# Designing an antibody against a bacterial Ryr domain protein

A tyrosine on a helix, near an isoleucine and several charged side chains, marks this site on a bacterial ryanodine receptor Ryr domain-containing protein. The binder is an antibody Fv.

Target: MDKEILEKLAERVHIRWMEKRLGEGWTFGPQRSDDEKEHPCLVPYEELTEIEKEYDRATARETLEVLDELGYDLVKRIDDKNR

Starting design: VH: QVQLVQSGAEVKKPGSSVKVSCKASGYTFTEYLLHWVRQAPGQGLEWIGYINPSEGIIEYNQKFKDKATITADESTNTAYMELSSLRSEDTAVYYCARFDWGLDYWGQGTLVTVSS VL: DIQMTQSPSTLSASVGDRVTITCSASSSVMYLHWYQQKPGKAPKLLIYTADNLASGVPARFSGSGSGTEFTLTISSLQPDDFATYYCHQVDSNGSTFGQGTKVEVK

Predicted starting complex, target first:
């Protein structure tokens, strides 16, 4: 699997999660606090630690595995600009 | 079939160093974090640190930052952990483990015995 | 740094018993996993992210909890379940295991 694809999907997983948390009134805090609604992962994807990113990568891998089990292949489109 | 195969047991004297290897197969080595965990005889599990093999990014448990050095070699799909200035308290089984939703696959462990 | 305390440290039980093990954290945990370990063997992942059963793990195992309190339950203990169990938290600052709970024959 292309490393670039996995990282892009993982970032989108993080963005969606972050949007949901922010919409629920959560803000950044250096430690998770449910009482204060603070979470250390409420930062851009590139600012996450590797272990934090790995949970997003795991989500992306699981999604791709389901597509494979259903018999779908990923095929990169040919873009005229890249010919 | 994911496998993590570690180097064999070591007997070392205090003050020396040891390098433990962990060879991965059955998966794309660079796509997963690889962790090191130790277990002293009769004791629980203790997290040492991890490496992201593709970027060489490493995190250590603060307790081990001056004890352990974690590296990886992408060309051989092998992670390494070097322990320096060995003491008798460093006697333990050392495990490598792949991270994917927790530590889903573990090496067989490497016993490091430090005795005079 | 988050401290993880398991309770009880040792539990005596019989085949067929319902077994409950708790893991308490000093502050809110982001991710919590459970492992089983038998003597002389590497740990085995049982439960990931509090309540998801790992591949190949029998349905009698379940996990629950959030925040600072987590529970591993074995609905009907089997002979294969006598082992030591560990909780494992992962957060931005690192990773911590509980001290372990030994489940032994009554």
């Amino acid at each position: 699997m292309d490393k670039e694809i996995l990282e892009k999907l993982a970032e989108r997983v993080h963005i969606r999660w972050m949007e949901k948390r922010l919409g629920e009134g959560w803000t950044f805090g250096p430690q998770r606090s449910d009482d204060e609604k603070e979470h250390p992962c409420l930062v851009p994807y590139e600012e996450l630690t590797e272990i934090e990113k790995e949970y997003d990568r795991a989500t992306a891998r699981e999604t791709l595995e389901v597509l494979d089990e259903l018999g779908y292949d990923l095929v990169k489109r040919i873009d005229d600009k890249n010919r | 079939q994911v496998q993590l195969v570690q180097s064999g047991a070591e007997v070392k004297k205090p003050g020396s160093s040891v390098k433990v290897s962990c060879k991965a197969s059955g998966y794309t080595f660079t796509e997963y974090l690889l962790h090191w965990v130790r277990q002293a005889p009769g004791q629980g599990l203790e997290w040492i640190g991890y490496i992201n093999p593709s970027e060489g990014i490493i995190e250590y448990n603060q307790k081990f930052k001056d004890k352990a050095t974690i590296t990886a070699d992408e060309s051989t799909n092998t992670a390494y952990m070097e322990l320096s200035s060995l003491r008798s308290e460093d006697t333990a089984v050392y495990y490598c483990a792949r991270f994917d939703w927790g530590l889903d696959y573990w090496g067989q462990g490497t016993l490091v015995t430090v005795s005079s | 740094d988050i401290q993880m305390t398991q309770s009880p440290s040792t539990l005596s039980a019989s085949v067929g018993d319902r077994v409950t093990i708790t893991c308490s954290a000093s502050s809110s945990v982001m991710y919590l996993h459970w492992y089983q370990q038998k003597p002389g063997k590497a740990p085995k992942l049982l439960i990931y992210t509090a309540d998801n059963l790992a591949s190949g793990v029998p349905a009698r195992f379940s996990g629950s909890g959030s925040g600072t309190e987590f529970t591993l339950t074995i609905s009907s203990l089997q002979p294969d379940d006598f082992a030591t169990y560990y909780c494992h938290q992962v957060d931005s600052n690192g990773s911590t295991f509980g001290q372990g709970t030994k489940v032994e024959v009554k």

All structures and binding effects here are computed predictions, not measurements. Antibody residues are labelled HC (heavy chain) or LC (light chain) and numbered sequentially along each chain; unlabelled residues belong to the target. Each mutant is made from and compared with the reference, the best design so far.

## HC W101H + LC V90L

HC Trp101 lies against Tyr55, Ala58 and Thr59, while LC Val90 touches Ile51 and Tyr55. What happens with histidine and leucine in their places?

Prediction: The pair is predicted to strengthen binding and becomes the reference. HC His101 keeps Ala58 and hydrogen-bonds to its backbone. LC Leu90 touches Ile51 and makes a backbone hydrogen bond with Tyr55, while LC Ser92 gains contact with Thr49. A closer fit may explain the gain, but neither change is tested alone.

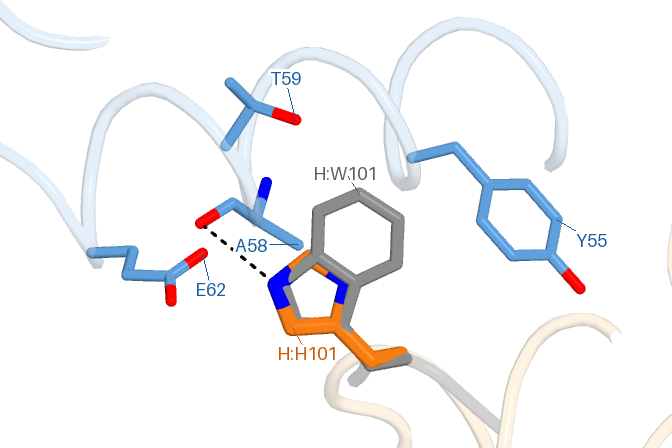
HC W101H beside Tyr55, Ala58, Thr59 and Glu62, with the old side chain gray, the new one orange and target residues blue. Throughout, dashed lines are the polar contacts of just the one model drawn; the text goes by what most predictions agree on, which may be fewer bonds.

## HC Y32E + N52K

HC Tyr32 rests on Arg61, and HC Asn52 hydrogen-bonds to Glu50. Does it help to give each a charge opposite to its partner's?

Prediction: Binding is predicted to weaken greatly. The antibody cannot be placed reliably, so contacts offer no explanation. Charges that look complementary do not guarantee a salt bridge.

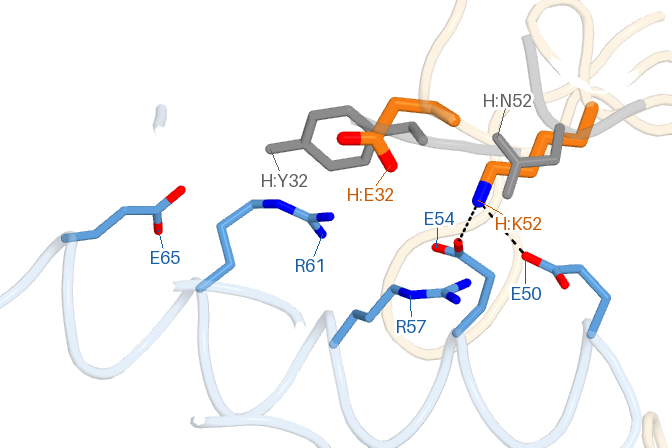
HC Y32E + N52K with target Glu50, Glu54, Arg57, Arg61 and Glu65.

## HC S54N + F99R

HC Ser54 grazes Lys3, while HC Phe99 sits against Ile51, Glu54 and Tyr55. How do asparagine and arginine compare?

Prediction: These changes are predicted to weaken binding sharply, leaving no trustworthy model of the complex. Burying a charge against Ile51 and Tyr55 is a plausible cause, though the arginine is not tested separately.

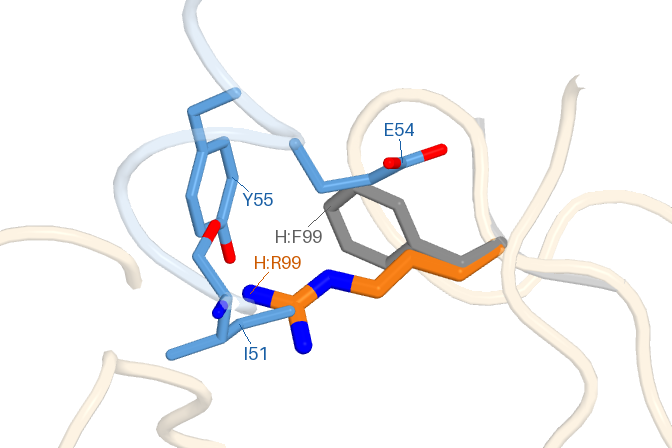
HC F99R overlaid on the reference pose, with target Ile51, Glu54 and Tyr55.

## HC S54D

HC Ser54 only just reaches Lys3. What does aspartate do here?

Prediction: Aspartate is predicted to strengthen binding and is carried forward. It forms a salt bridge with Lys3, the likely source of the gain. Elsewhere, LC Met30 trades Pro40 for Trp17, and HC Glu55 comes close to the similarly charged Glu50.

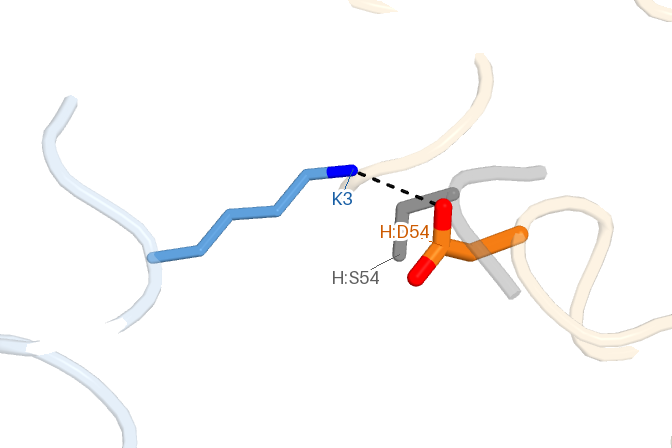
HC S54D beside target Lys3.

## HC D100Y + LC M30D

HC Asp100 forms a salt bridge with Arg61, and LC Met30 touches Trp17. What if they become tyrosine and aspartate?

Prediction: Together they are predicted to strengthen binding, giving a new reference. HC Tyr100 lies against Ala58 and Arg61 and hydrogen-bonds to Glu65 and the Glu62 backbone, while HC Glu31 takes up a salt bridge with Arg61. LC Asp30 pairs with Arg21 and Arg32 and hydrogen-bonds to His39. A carboxylate probably suits that basic patch better than methionine, although either change could contribute.

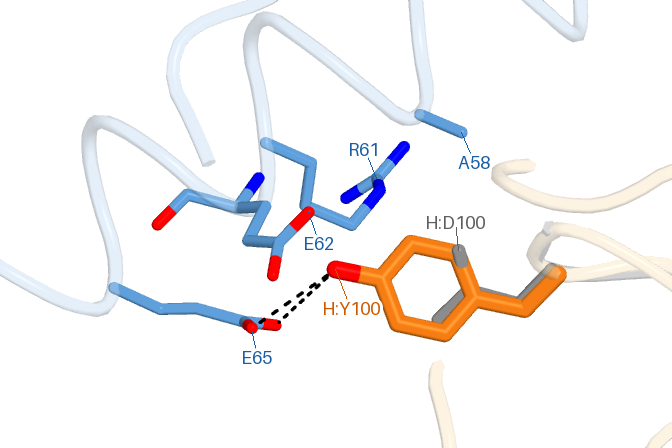
HC D100Y with target Ala58, Arg61, Glu62 and Glu65.

## HC Y50H + H101Y

HC Tyr50 covers Glu50 and Ile51 and hydrogen-bonds to the Ile51 backbone. HC His101 now touches Ala58 and hydrogen-bonds to Glu62. What follows from swapping their side chains?

Prediction: The swap is predicted to weaken binding. HC His50 keeps only the packing against Ile51. HC Tyr101 bonds to Thr59 and the Ala58 backbone instead of Glu62, and HC Tyr100 loses Glu65. The new bonds apparently do not repay the losses.

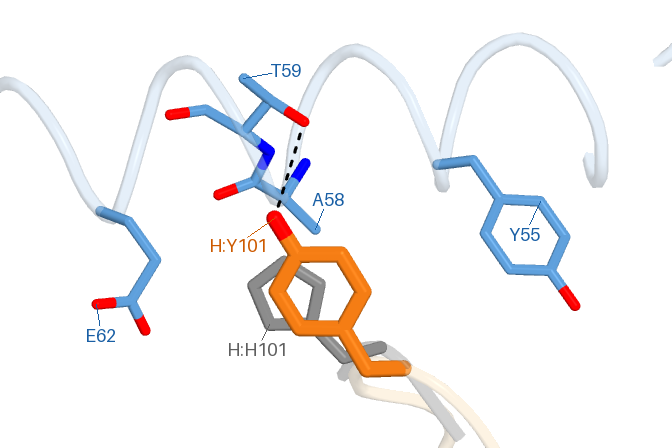
HC H101Y with target Tyr55, Ala58, Thr59 and Glu62.

## HC Y32R

HC Tyr32 leans on Arg61. What happens when it too becomes arginine?

Prediction: Predicted binding is about the same, and the reference stays. HC Arg32 still lies against Arg61 despite their like charges. Nearby acidic residues or solvent may soften the repulsion.

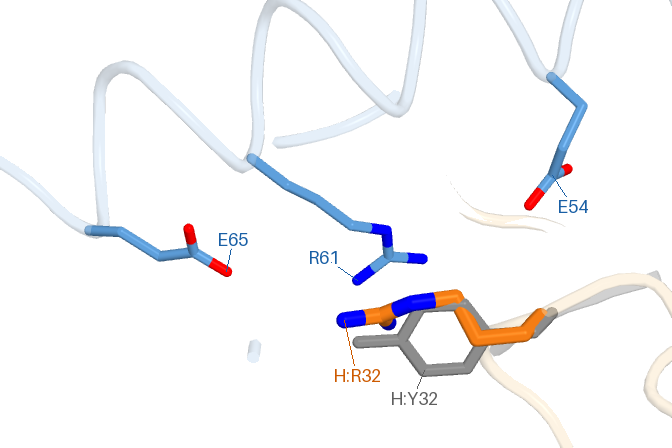
HC Y32R with target Glu54, Arg61 and Glu65.

## LC L90A

LC Leu90 touches Ile51 and makes a backbone hydrogen bond with Tyr55. How does alanine fare?

Prediction: The smaller side chain is predicted to weaken binding. The backbone bond survives, but the Ile51 contact disappears, as does the salt bridge from HC Glu31 to Arg61. Leucine's nonpolar reach toward Ile51 therefore seems useful.

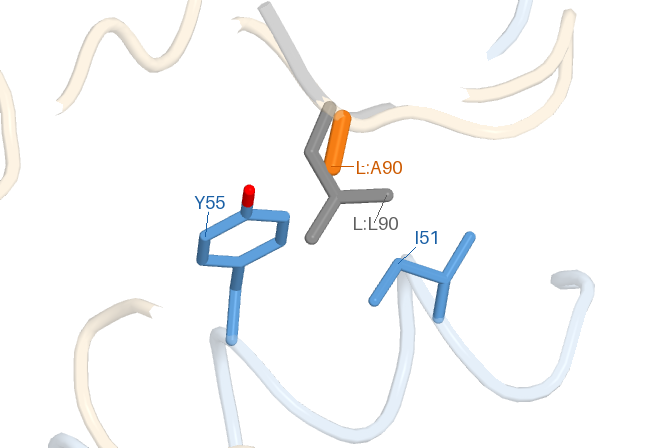
LC L90A beside target Ile51 and Tyr55.

## LC Y31H

LC Tyr31 rests against Tyr55. What is the effect of histidine?

Prediction: Binding is predicted to stay much the same, so the change is not kept. LC His31 also meets Tyr55, suggesting that either flat ring can supply this contact.

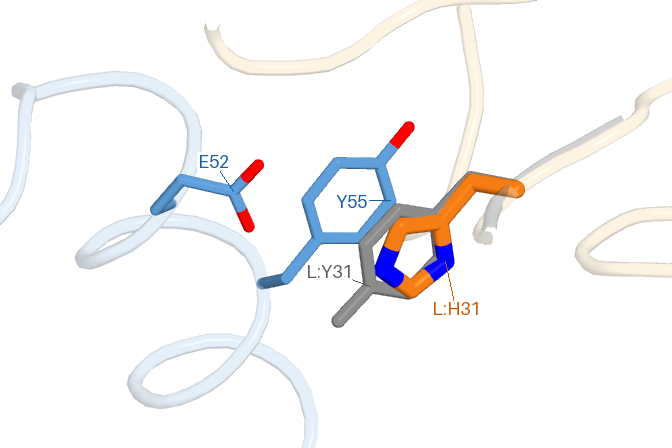
LC Y31H beside target Glu52 and Tyr55.

## LC V29G + D30N

The LC Val29 backbone hydrogen-bonds to Arg32, and LC Asp30 engages Arg21, Arg32 and His39. What do glycine and asparagine do to this loop?

Prediction: This mutant is predicted to weaken binding. LC Asn30 hydrogen-bonds to Arg32 and His39 but cannot form salt bridges, and LC Gly29 hardly reaches Arg32. Since asparagine resembles aspartate in shape, lost charge is a likely cause, though glycine may also loosen the loop.

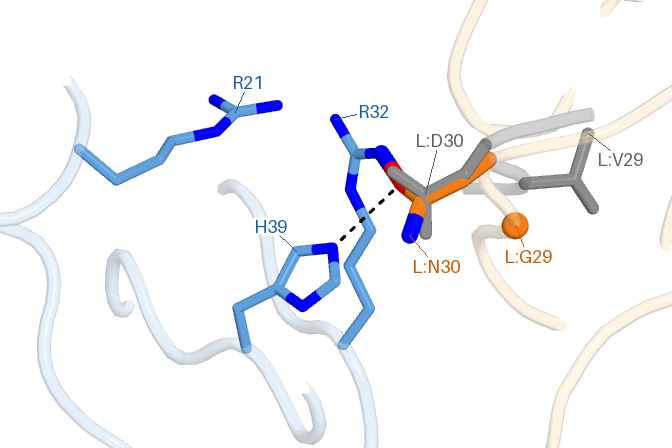
LC V29G + D30N with target Arg21, Arg32 and His39.

## HC L33R + LC L90V

HC Leu33 nestles among Glu50, Ile51 and Glu54, while LC Leu90 meets Ile51 and Tyr55. How does the site respond to arginine and valine?

Prediction: The pair is predicted to weaken binding severely, and no dependable arrangement emerges. Valine was compatible with the starting complex, so suspicion falls on arginine, which may crowd Ile51 despite the neighboring glutamates.

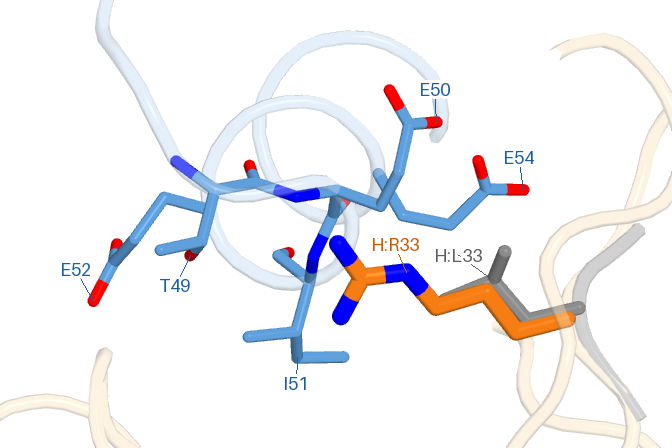
HC L33R overlaid on the reference pose, with target Glu50, Ile51, Glu52 and Glu54.

## HC Y100D + LC D91E

HC Tyr100 contacts Ala58, Arg61, Glu62 and Glu65, and LC Asp91 sits near the similarly charged Glu52. What if they become aspartate and glutamate?

Prediction: Little difference in binding is predicted, and the reference stands. HC Asp100 regains its Arg61 salt bridge as HC Glu31 loses its own, and LC Glu91 only brushes Ile51 and Glu52. This hints that LC M30D supplied much of the earlier joint gain, although eased repulsion at LC 91 could mask a loss.

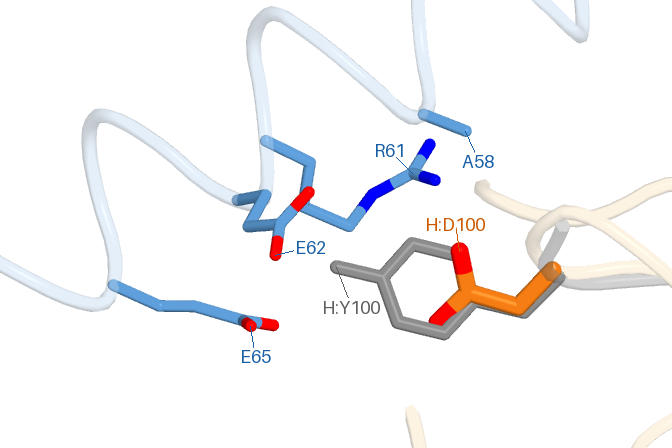
HC Y100D with target Ala58, Arg61, Glu62 and Glu65.

## HC D54S + F99L

HC Asp54 pairs with Lys3, and HC Phe99 spans Ile51, Glu54 and Tyr55. How do serine and leucine perform?

Prediction: They are predicted to weaken binding. The Lys3 salt bridge is gone, HC Leu99 touches only Glu54, and HC Tyr50 and HC His101 lose hydrogen bonds. Undoing a favorable change and removing the broad ring probably both contribute.

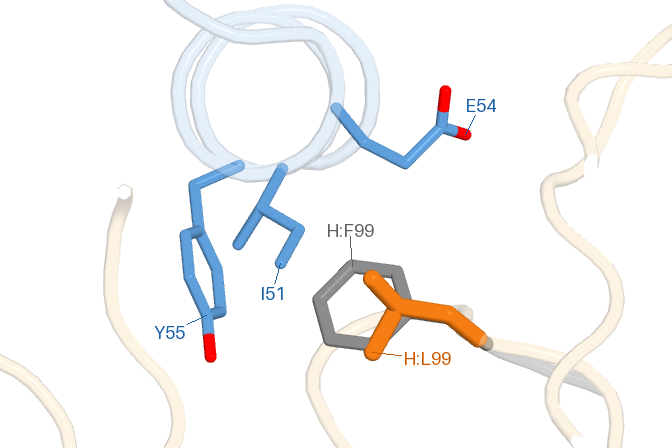
HC F99L with target Ile51, Glu54 and Tyr55.

## HC D54G + LC S92N

HC Asp54 has its salt bridge to Lys3, while LC Ser92 touches Thr49 and makes a backbone hydrogen bond with Glu52. What comes of glycine and asparagine here?

Prediction: Modelled binding is essentially unchanged, and neither change is kept. HC Gly54 makes no lasting contact, while LC Asn92 retains serine's contacts and adds Cys41. That extra packing may offset the missing salt bridge.

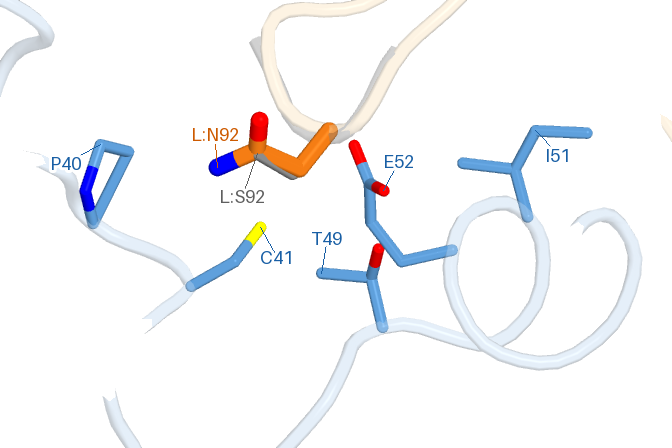
LC S92N with target Pro40, Cys41, Thr49, Ile51 and Glu52.

## HC Y32F + H101Y

HC Tyr32 touches Arg61, and HC His101 meets Ala58 and Glu62. What happens with phenylalanine and tyrosine, respectively?

Prediction: The combination is predicted to weaken binding. HC Phe32 keeps Arg61, while HC Tyr101 exchanges Glu62 for Thr59. HC Tyr100 again loses Glu65, and HC Phe99 loses Ile51. Both mutants containing HC H101Y fare poorly, suggesting that this ring disturbs its neighbors, though it is never tested alone.

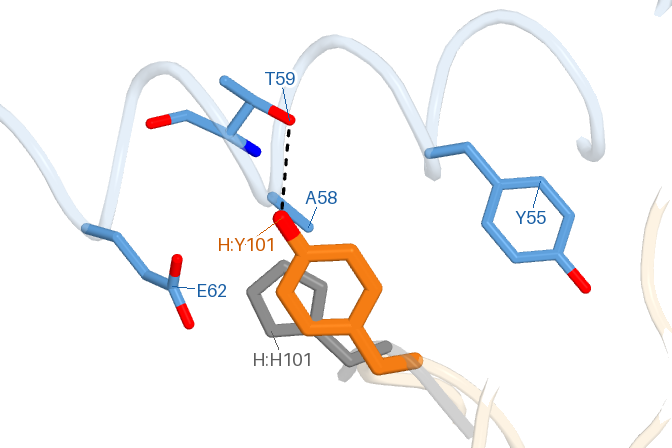
HC H101Y beside target Tyr55, Ala58, Thr59 and Glu62.

## HC Y100W + LC Y48F

HC Tyr100 lies on Ala58 and Arg61 and bonds to Glu65 and the Glu62 backbone. Framework residue LC Tyr48 skims Glu62. How do tryptophan and phenylalanine compare?

Prediction: Binding is predicted to weaken. HC Trp100 covers Ala58, Arg61 and Glu62 without hydrogen bonds, and LC Phe48 has no stable contact. Extra ring surface seems a poor substitute for the lost hydroxyl groups.

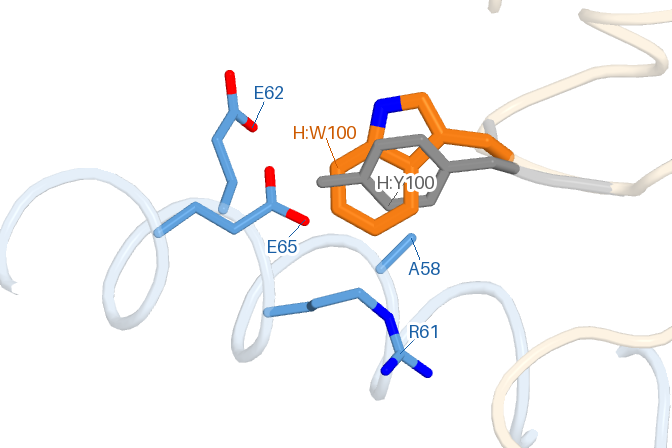
HC Y100W with target Ala58, Arg61, Glu62 and Glu65.

## HC Y100L

HC Tyr100 reaches along the helix from Ala58 to Glu65. What does leucine alone do?

Prediction: Leucine is predicted to weaken binding, and it touches only Ala58. Considered alongside aspartate and tryptophan, this suggests that the position needs a polar link to the helix, whether a salt bridge or hydrogen bonds.

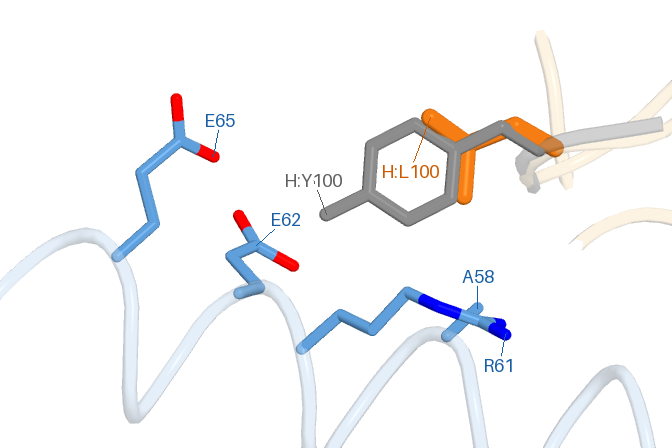
HC Y100L with target Ala58, Arg61, Glu62 and Glu65.

## The resulting design

The best design carries HC S54D + D100Y + W101H and LC M30D + V90L. Together these changes are predicted to strengthen binding greatly over the start, with a confidently modelled interface.

Final design: VH: QVQLVQSGAEVKKPGSSVKVSCKASGYTFTEYLLHWVRQAPGQGLEWIGYINPDEGIIEYNQKFKDKATITADESTNTAYMELSSLRSEDTAVYYCARFYHGLDYWGQGTLVTVSS VL: DIQMTQSPSTLSASVGDRVTITCSASSSVDYLHWYQQKPGKAPKLLIYTADNLASGVPARFSGSGSGTEFTLTISSLQPDDFATYYCHQLDSNGSTFGQGTKVEVK

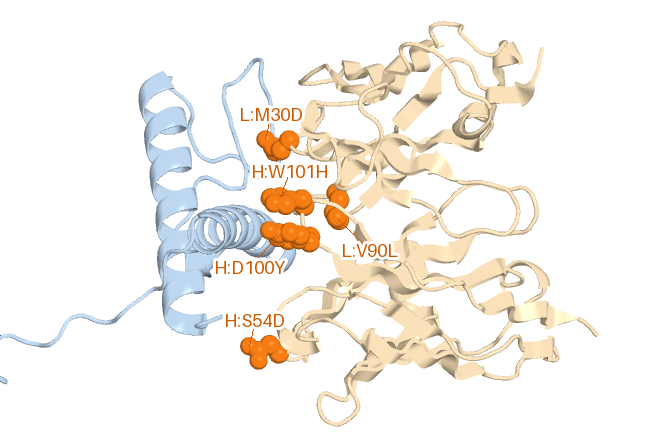
The whole complex, with the target pale blue, the binder pale orange and side chains that differ from the start as orange spheres.

## What this target wants from a binder

The predictions favor a nonpolar and aromatic center around Ile51 and Tyr55, supplied by HC Leu33, HC Tyr50, HC Phe99 and LC Leu90. Around it they favor acids facing basic residues: LC Asp30 at Arg21 and Arg32, and HC Asp54 at Lys3. Along the helix from Ala58 to Glu65, they favor tyrosine or possibly aspartate at HC 100, with histidine at HC 101. There is more freedom at HC 32, which accepts arginine, and LC 31, which accepts histidine.

The predictions disfavor alanine at LC 90 and leucine at HC 100. On the less certain evidence of paired changes, they also disfavor arginine in the nonpolar center, smaller side chains at HC 50 or HC 99, tryptophan at HC 100, tyrosine at HC 101, loss of charge at LC 30, and HC Y32E + N52K.